# Mutating a nanobody against a 16S rRNA methyltransferase

Target, 16S rRNA (uracil(1498)-N(3))-methyltransferase from Eubacteriales, possibly one domain of it: MLTDNEFQHIMSIQKNFIDCNIKFYKIGDNISYDLISISNSNKKFKLDVDRRTRSIALNKIKIQNRLDIPLIRVDINSPPHINLDGTKTSRNNIHIYKEGYDLKWAMNLEGFHSIYFKNTNIFNNLFIDFCKYCNIDISKLNNFQGVI

Starting nanobody: QVQLVETGGGLVQTGGSLRLSCKASGRNVRIHEMGWFRQAPGKERDFVAKIITEDGETTYADSVKGRFTISRDNASNMVYLLMNNLKPEDTAVYYCAATTPFDVPLSPDEIFPYWGQGTQVTVSS

Folding the sequences together gives this model.
């Protein structure tokens, strides 16, 4: 269980891919990438990408940064989330860790977070934006072009 | 932890100018938005101006539009409020406020979880 201060600190540290030769997965696949912090006792993180879907036209994407517990998850073209206060998100939403709430609180990507997440229906753009948002360095990835 | 410290307050005559500064400090602090609020004696805290870090978009209260300018130096995590053509009704304690990209607002009207201690601005007639 993280305190809010611990969470803010963890999100501020740079995370690097352990293996810079990553594979890009197709619609229908899922994978986790192993990450390590450069400044925090070699703390290990995961970046999860889930593109499993019942329909290719739906373009459903889930992307998550985690320790043992989830830290940040972005859901694209997914069922809306209902928060504890009864509010309902759009189908493009972001879940952020909060002490006492785990990842149960979600917000619309179209609001506050729209400046961080642009063209979210294009997987490469979402991947780049999510990594930047979570302080994950992609500059050393081999075979990654960051296009279309 | 985000810590905010305001400077630049003081006494000025009507029609004068002041520049307030606010420094956001903390190791590896990432700021989404910073703003200025003010509170006159016996009154509620009022919004003055805010600026979004990523795109520099600014918002002003109607009462200060055209007279006040908010700006930010992203490299130093400083925000500034240039106050021109000051009036006696601008007399207040001015507070700096901020939020990070990772804050979860649990109150409908409160999007700024971090506040400075305030700096006094007094405009004499």
């Amino acid at each position: 269980m993280l305190t809010d201060n611990e969470f803010q600190h963890i999100m501020s540290i740079q995370k690097n891919f352990i293996d810079c030769n990553i594979k890009f997965y197709k619609i229908g696949d899922n994978i986790s990438y192993d990450l390590i912090s450069i400044s925090n006792s070699n703390k290990k993180f995961k970046l999860d990408v889930d593109r499993r879907t019942r329909s290719i036209a739906l373009n459903k994407i889930k992307i998550q940064n985690r320790l043992d517990i989830p830290l940040i998850r972005v859901d694209i073209n997914s069922p809306p989330h209902i928060n504890l206060d009864g509010t309902k998100t759009s189908r493009n939403n972001i879940h952020i860790y909060k002490e006492g709430y785990d990842l149960k609180w979600a917000m619309n990507l179209e609001g506050f977070h729209s400046i961080y997440f642009k063209n979210t229906n294009i997987f490469n753009n979402l991947f780049i934006d999510f990594c930047k948002y979570c302080n994950i360095d992609i500059s050393k990835l081999n075979n990654f072009q960051g296009v279309i | 932890q985000v810590q905010l410290v305001e400077t630049g307050g003081g006494l000025v005559q009507t029609g004068g100018s002041l520049r307030l500064s606010c420094k956001a400090s903390g190791r590896n602090v990432r700021i989404h938005e910073m703003g200025w609020f003010r509170q006159a004696p016996g009154k509620e805290r009022d919004f003055v101006a805010k600026i979004i870090t990523e795109d520099g978009e600014t918002t002003y209260a109607d009462s200060v539009k055209g007279r006040f300018t908010i700006s930010r130096d992203n490299a130093s995590n400083m925000v500034y409020l240039l106050m021109n053509n000051l009036k006696p009704e601008d007399t207040a304690v001015y507070y700096c406020a901020a939020t990070t990209p990772f804050d979860v607002p649990l109150s409908p009207d409160e999007i700024f979880p971090y506040w400075g201690q305030g700096t006094q601005v007094t405009v004499s007639s």

The site includes target helix residues F7, Q8, M11, I115, Y116 and Y133, strand residues I96, W105 and M107, and loop residue F112. The binder meets it mainly through its three variable loops, CDR1, CDR2 and CDR3. Numbering is sequential along each chain, without an antibody scheme.

All structures and outcomes are computed, not measured. Each variant mutates the baseline, the best binder so far, and is compared with it.

## 1. Position 102

Is F to S at position 102 predicted to improve on the baseline?

Prediction: No, it is a large step backward. In CDR3, F102 rests against target F7, M11 and Y133. With serine, the binder cannot be placed reliably, probably because a small polar side chain cannot cover this hydrophobic patch.

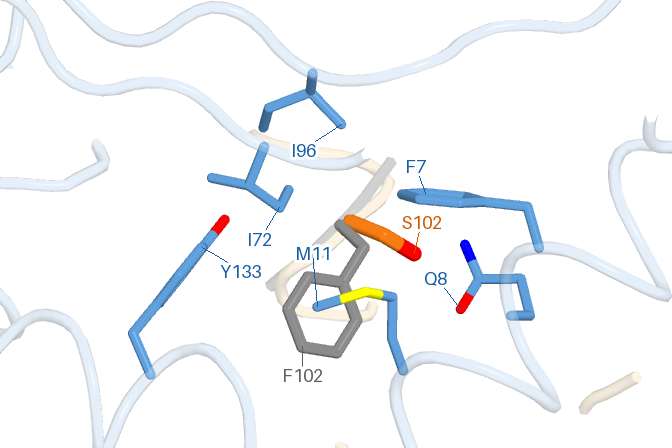
F to S at position 102, overlaid on the baseline pose, with the old side chain gray, the new orange, and target residues including F7, M11 and Y133 blue. Here and below, any dashes link polar atoms that lie close in one sampled model; the description keeps to bonds found in a majority of the models.

## 2. Position 114

Does Y to Q at position 114 reduce predicted affinity?

Prediction: Yes, it does. Y114 in CDR3 only grazes target Q8, and glutamine makes no lasting contact. So small a change does not readily explain the loss.

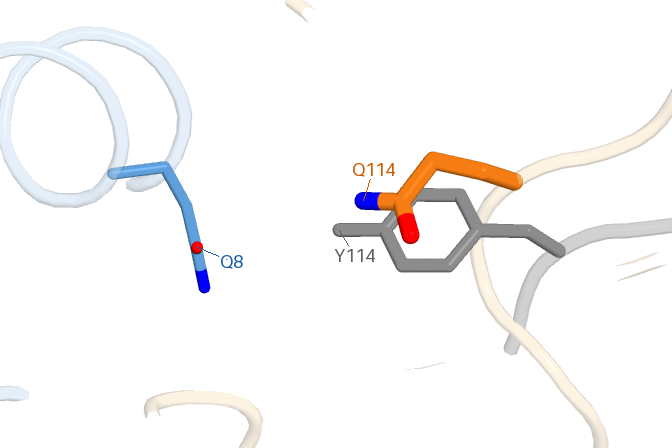
Y to Q at position 114, with target Q8.

## 3. Positions 103 and 106

Imagine the baseline with D to G at position 103 and L to Q at position 106. How would its modelled affinity compare?

Prediction: It is lower. In CDR3, glycine gives up D103's hydrogen bond to target Q8, although the binder's F102 backbone gains one. L106 lies against target K98, Y101 and W105, whereas glutamine merely brushes W105. Lost hydrophobic packing is a plausible cause, but neither mutation is tested alone.

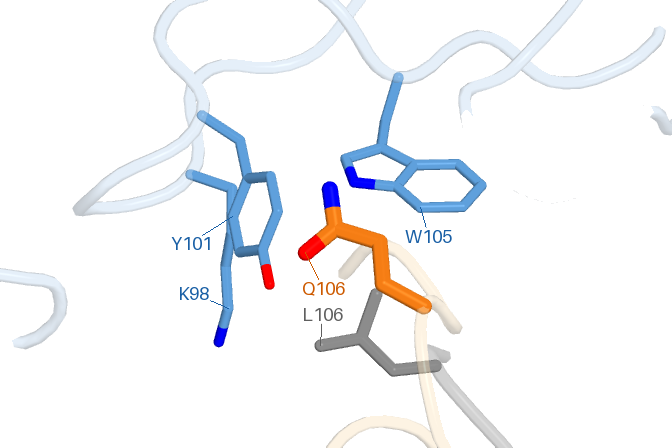
L to Q at position 106, with target K98, Y101 and W105.

## 4. Positions 54 and 106

With E to A at position 54 and L to F at position 106, does predicted binding match, exceed or fall short of the baseline's?

Prediction: It falls short. Alanine in CDR2 still meets target I115 but loses the salt bridge to target K132. Phenylalanine keeps target K98 and W105 but loses Y101. Binder H32 also parts from target I115, and binder V104 from target W105. Either mutation could be responsible.

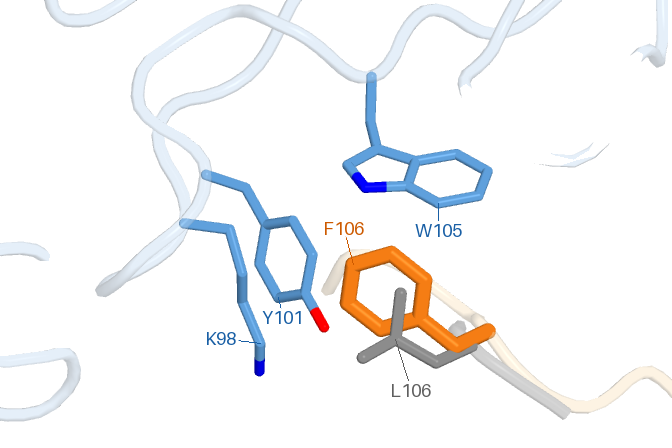
L to F at position 106, with target K98, Y101 and W105.

## 5. Positions 100 and 101

Are T to V at position 100 and P to E at position 101 together an improvement?

Prediction: No, they are a major setback, leaving no dependable pose. Valine lacks the hydroxyl with which T100 can hydrogen-bond to target Q8. P101 nestles against target Y116 and Y133, and its backbone hydrogen-bonds to target H113 and Y133. Glutamate trades that rigid ring for a flexible, charged chain, so both CDR3 mutations may contribute.

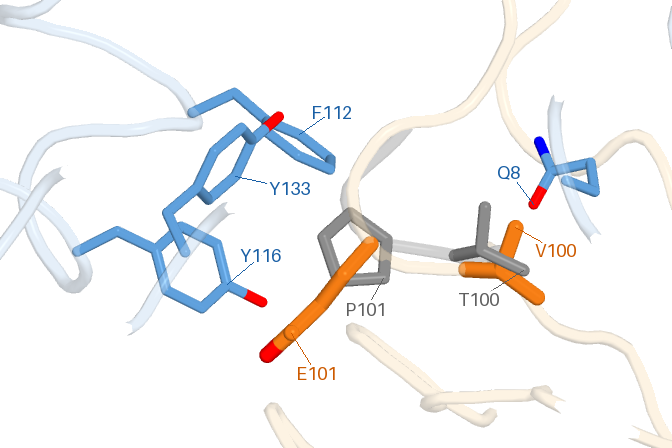
T to V at position 100 and P to E at position 101, overlaid on the baseline pose, with target Q8, Y116 and Y133.

## 6. Positions 101, 104 and 105

Do P to S at position 101, V to N at position 104 and P to V at position 105 reduce computed affinity?

Prediction: Yes, sharply, and the binder's placement becomes uncertain. Besides P101's ring, the variant gives up V104, a nonpolar partner for target I96 and W105, and P105, which skims target W105 and M107. Removing two prolines may also loosen CDR3.

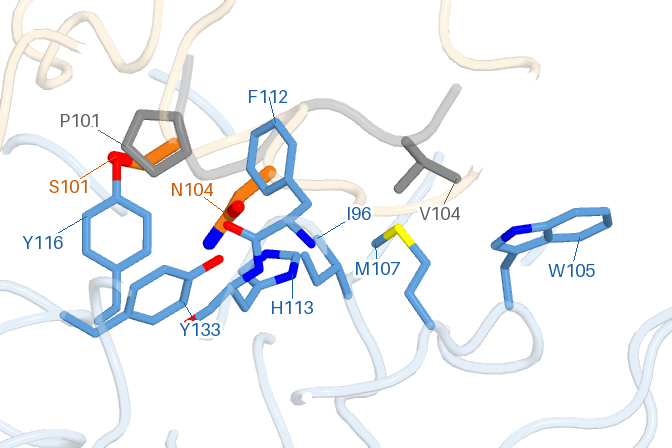
P to S at position 101 and V to N at position 104, overlaid on the baseline pose, with target I96, W105, Y116 and Y133.

## 7. Positions 101, 105 and 106

Suppose the mutations are P to V at position 101, P to L at position 105 and L to V at position 106. How would expected affinity compare?

Prediction: It is far lower, with no trustworthy pose. All three replacements are nonpolar, so hydrophobicity alone seems insufficient. P101's fit against the target tyrosines, the prolines' stiffness or L106's reach toward target W105 could each matter.

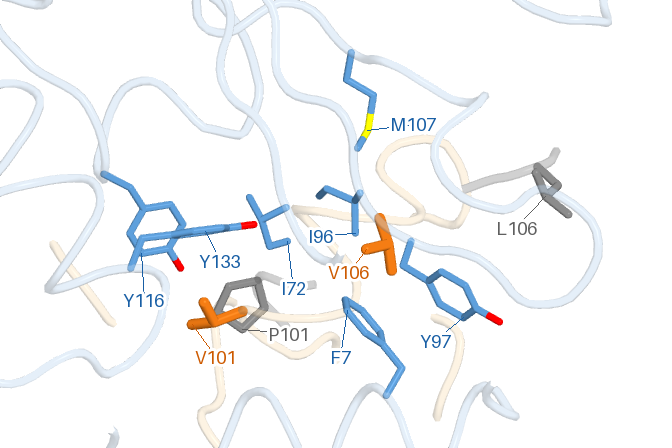
P to V at position 101 and L to V at position 106, overlaid on the baseline pose, with target I96, Y97, Y116 and Y133.

## 8. Position 99

Does T to I at position 99 retain, exceed or fall short of the baseline's predicted binding?

Prediction: It exceeds it and becomes the baseline. T99 in CDR3 has no stable target contact, while isoleucine reaches target F112. A larger hydrocarbon against that aromatic ring probably explains the gain, which comes despite binder L106 losing target Y101.

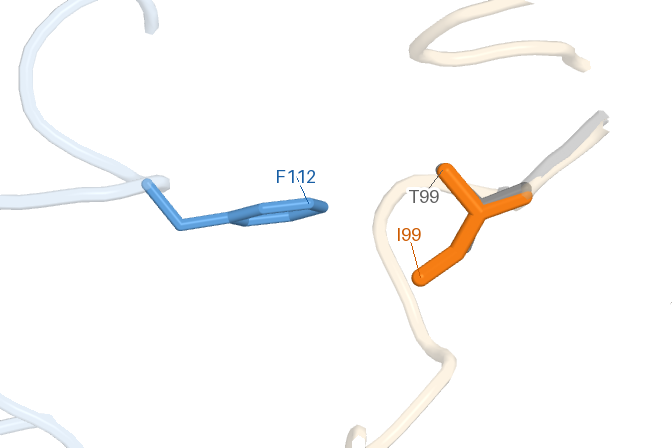
T to I at position 99, with target F112.

## 9. Position 28

Is N to Q at position 28 an improvement on the baseline?

Prediction: No, it is roughly equal and is not kept. N28 in CDR1 lightly touches target H9, S12 and I13. Q28 makes a backbone hydrogen bond to target S12, which apparently adds little.

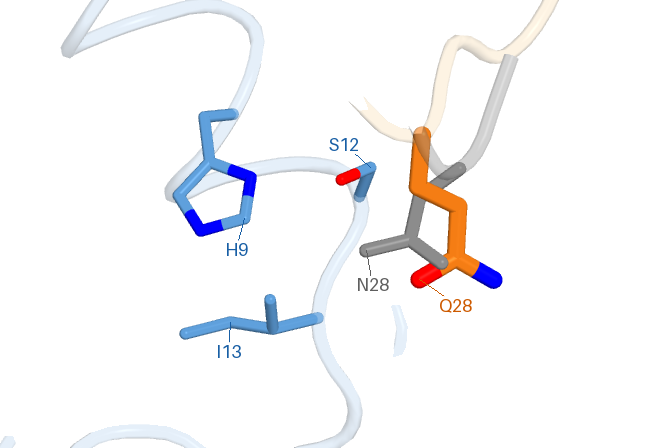
N to Q at position 28, with target H9, S12 and I13.

## 10. Position 106

Does L to H at position 106 reduce modelled affinity?

Prediction: No, it stays about the same, and leucine remains. Both side chains lean on target W105, suggesting that histidine's flat ring can stand in for leucine here.

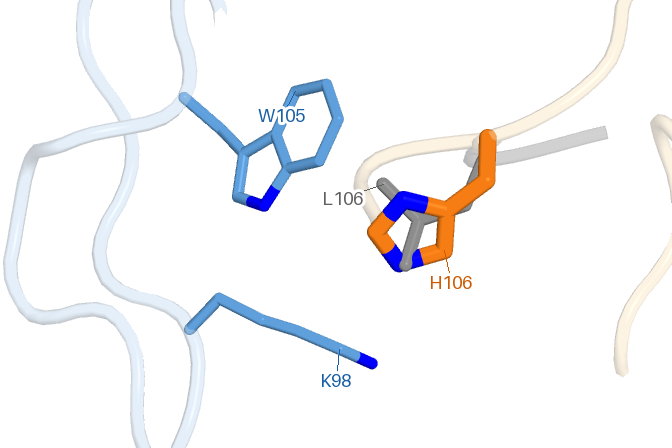
L to H at position 106, with target K98 and W105.

## 11. Positions 32 and 102

Imagine H to M at position 32 alongside F to L at position 102. How would predicted affinity compare?

Prediction: It is much lower, and no reliable pose emerges. H32 in CDR1 sits against target F112, I115 and Y116 and hydrogen-bonds to the last. Methionine is poorly suited to that bond, and leucine offers target F7, M11 and Y133 no aromatic face. The two effects cannot be separated here.

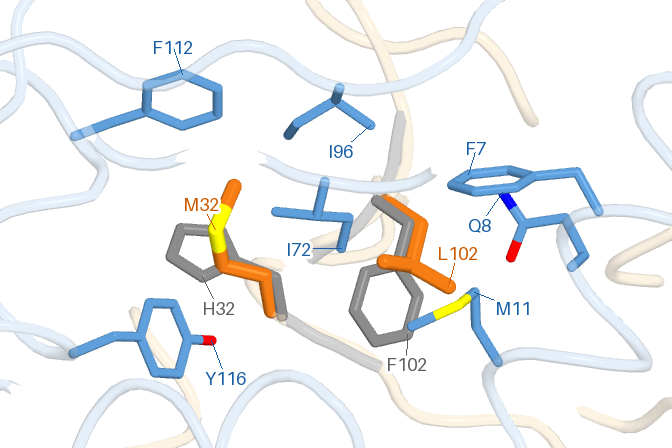
H to M at position 32 and F to L at position 102, with target F7, M11, F112 and Y116.

## 12. Positions 28, 54 and 111

With N to G at position 28, E to L at position 54 and I to Y at position 111, does computed binding match, exceed or trail the baseline's?

Prediction: It exceeds it, and all three carry forward. E54, by now without its salt bridge, contacts only target I115, while leucine adds target Y116. Tyrosine in CDR3 meets target F112, where I111 has no steady partner. G28 just grazes target S12, and binder R27 loses target H9. Added nonpolar packing probably helps, though no single mutation can be credited.

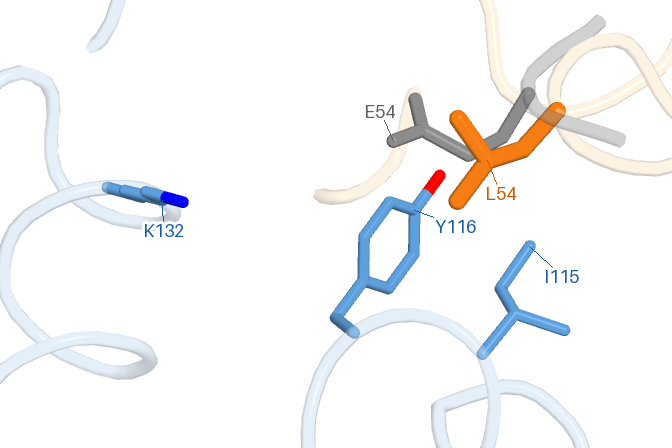
E to L at position 54, with target I115, Y116 and K132.

## 13. Positions 53 and 103

Do T to M at position 53 and D to S at position 103 improve on the baseline?

Prediction: Yes, and both are kept. Position 53 in CDR2 makes no lasting target contact either way. Serine only brushes target Q8, I96 and M107, and the hydrogen bond to Q8 passes from binder D103 to the binder's F102 backbone. Binder L54 loses target Y116. These contacts do not explain the gain, and the same bond exchange accompanies a loss in variant 3.

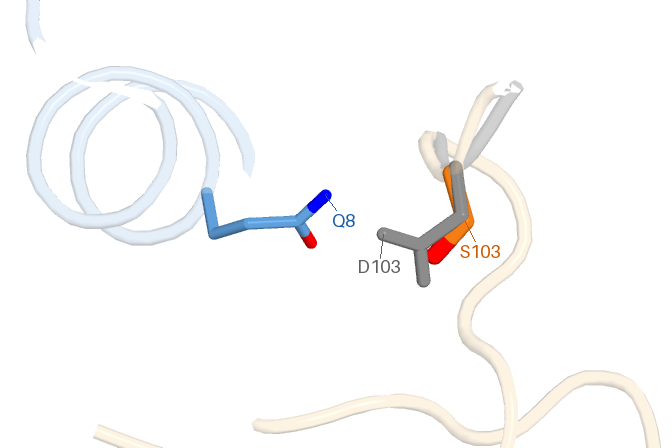
D to S at position 103, with target Q8.

## 14. Positions 111 and 114

Do Y to I at position 111 and Y to Q at position 114 reduce expected affinity?

Prediction: Yes, greatly. Reverting position 111 removes its packing against target F112, position 114 loses its faint touch on target Q8, and binder R27 loses a backbone hydrogen bond to target S12. Glutamine alone hurts in variant 2, so the steeper fall suggests that Y111 contributes, although the baselines differ.

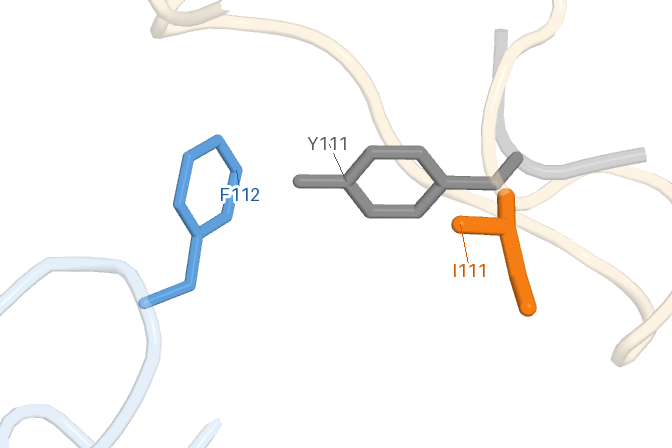
Y to I at position 111, with target F112.

## 15. Positions 54, 55 and 105

Consider L to V at position 54, D to I at position 55 and P to M at position 105. How would modelled affinity compare?

Prediction: It is comparable, and the baseline stands. The shorter valine has less contact with target I115, which position 55 only skims before and after. Methionine exchanges P105's packing on target M107 for target F112. Gains and losses may cancel.

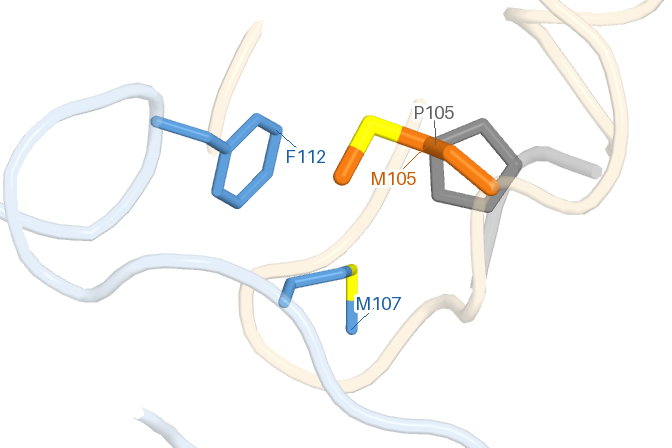
P to M at position 105, with target M107 and F112.

## 16. Positions 32 and 102

With H to F at position 32 and F to L at position 102, does predicted binding match, exceed or fall short of the baseline's?

Prediction: It falls far short. F32 keeps histidine's packing partners but cannot hydrogen-bond to target Y116. L102 keeps phenylalanine's contacts and adds target I72. Elsewhere, binder R30 stops packing against target Y133, while binder D55 and L106 gain target I115 and K98 respectively. With so much preserved, the contacts only partly explain the drop.

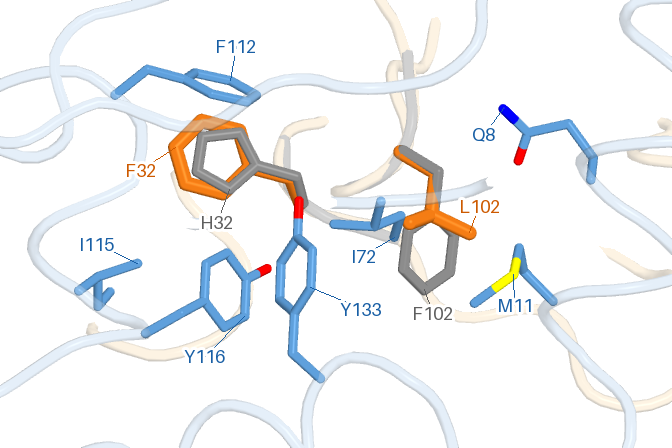
H to F at position 32 and F to L at position 102, with target M11, I72, Y116 and Y133.

## 17. Position 32

Is H to F at position 32 alone an improvement on the baseline?

Prediction: No, it is a step backward. The hydrogen bond to target Y116 disappears again, and binder I99 and Y111 both lose target F112, though binder D55 gains target I115. Histidine's smaller, polar ring seems to fit better. The loss is milder than in variant 16, implying that leucine at position 102 adds its own cost there.

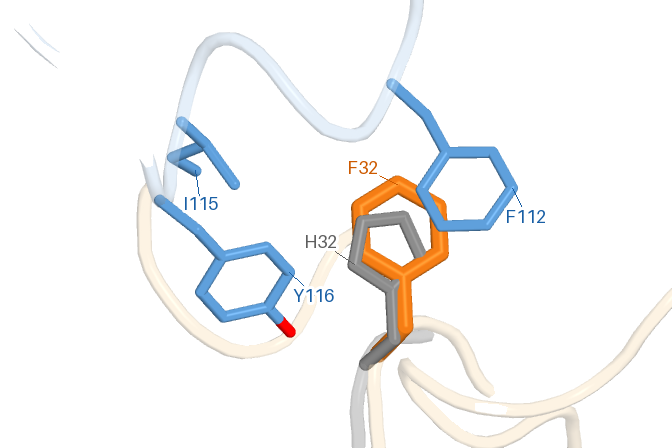
H to F at position 32, with target F112, I115 and Y116.

## What this target wants

The best design is variant 13, predicted to bind far better than the starting nanobody and modelled in a confident pose. Its new residues are G28, M53, L54, I99, S103 and Y111.

Final sequence: QVQLVETGGGLVQTGGSLRLSCKASGRGVRIHEMGWFRQAPGKERDFVAKIIMLDGETTYADSVKGRFTISRDNASNMVYLLMNNLKPEDTAVYYCAAITPFSVPLSPDEYFPYWGQGTQVTVSS

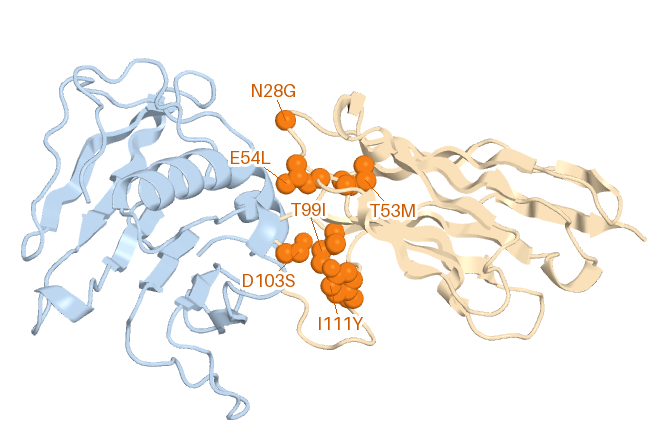
The final complex, with the target pale blue, the binder pale orange and the mutated side chains as orange spheres.

The predictions favor a CDR3 that keeps T100 hydrogen-bonded to target Q8, a rigid P101 against target Y116 and Y133, and an aromatic F102 against target F7, M11 and Y133. Beside target W105, they favor a nonpolar V104 and accept leucine or histidine at binder position 106. In CDR1, they favor H32, which both packs against and hydrogen-bonds to target Y116.

Around that core, they favor nonpolar contact with target F112 and I115. Binder I99 is the clearest case, while support for L54 and Y111, as for T100, P101 and V104, comes only from combined mutations.

They disfavor serine or leucine at binder position 102, phenylalanine at 32, glutamine at 114, and every tested combination that replaces P101.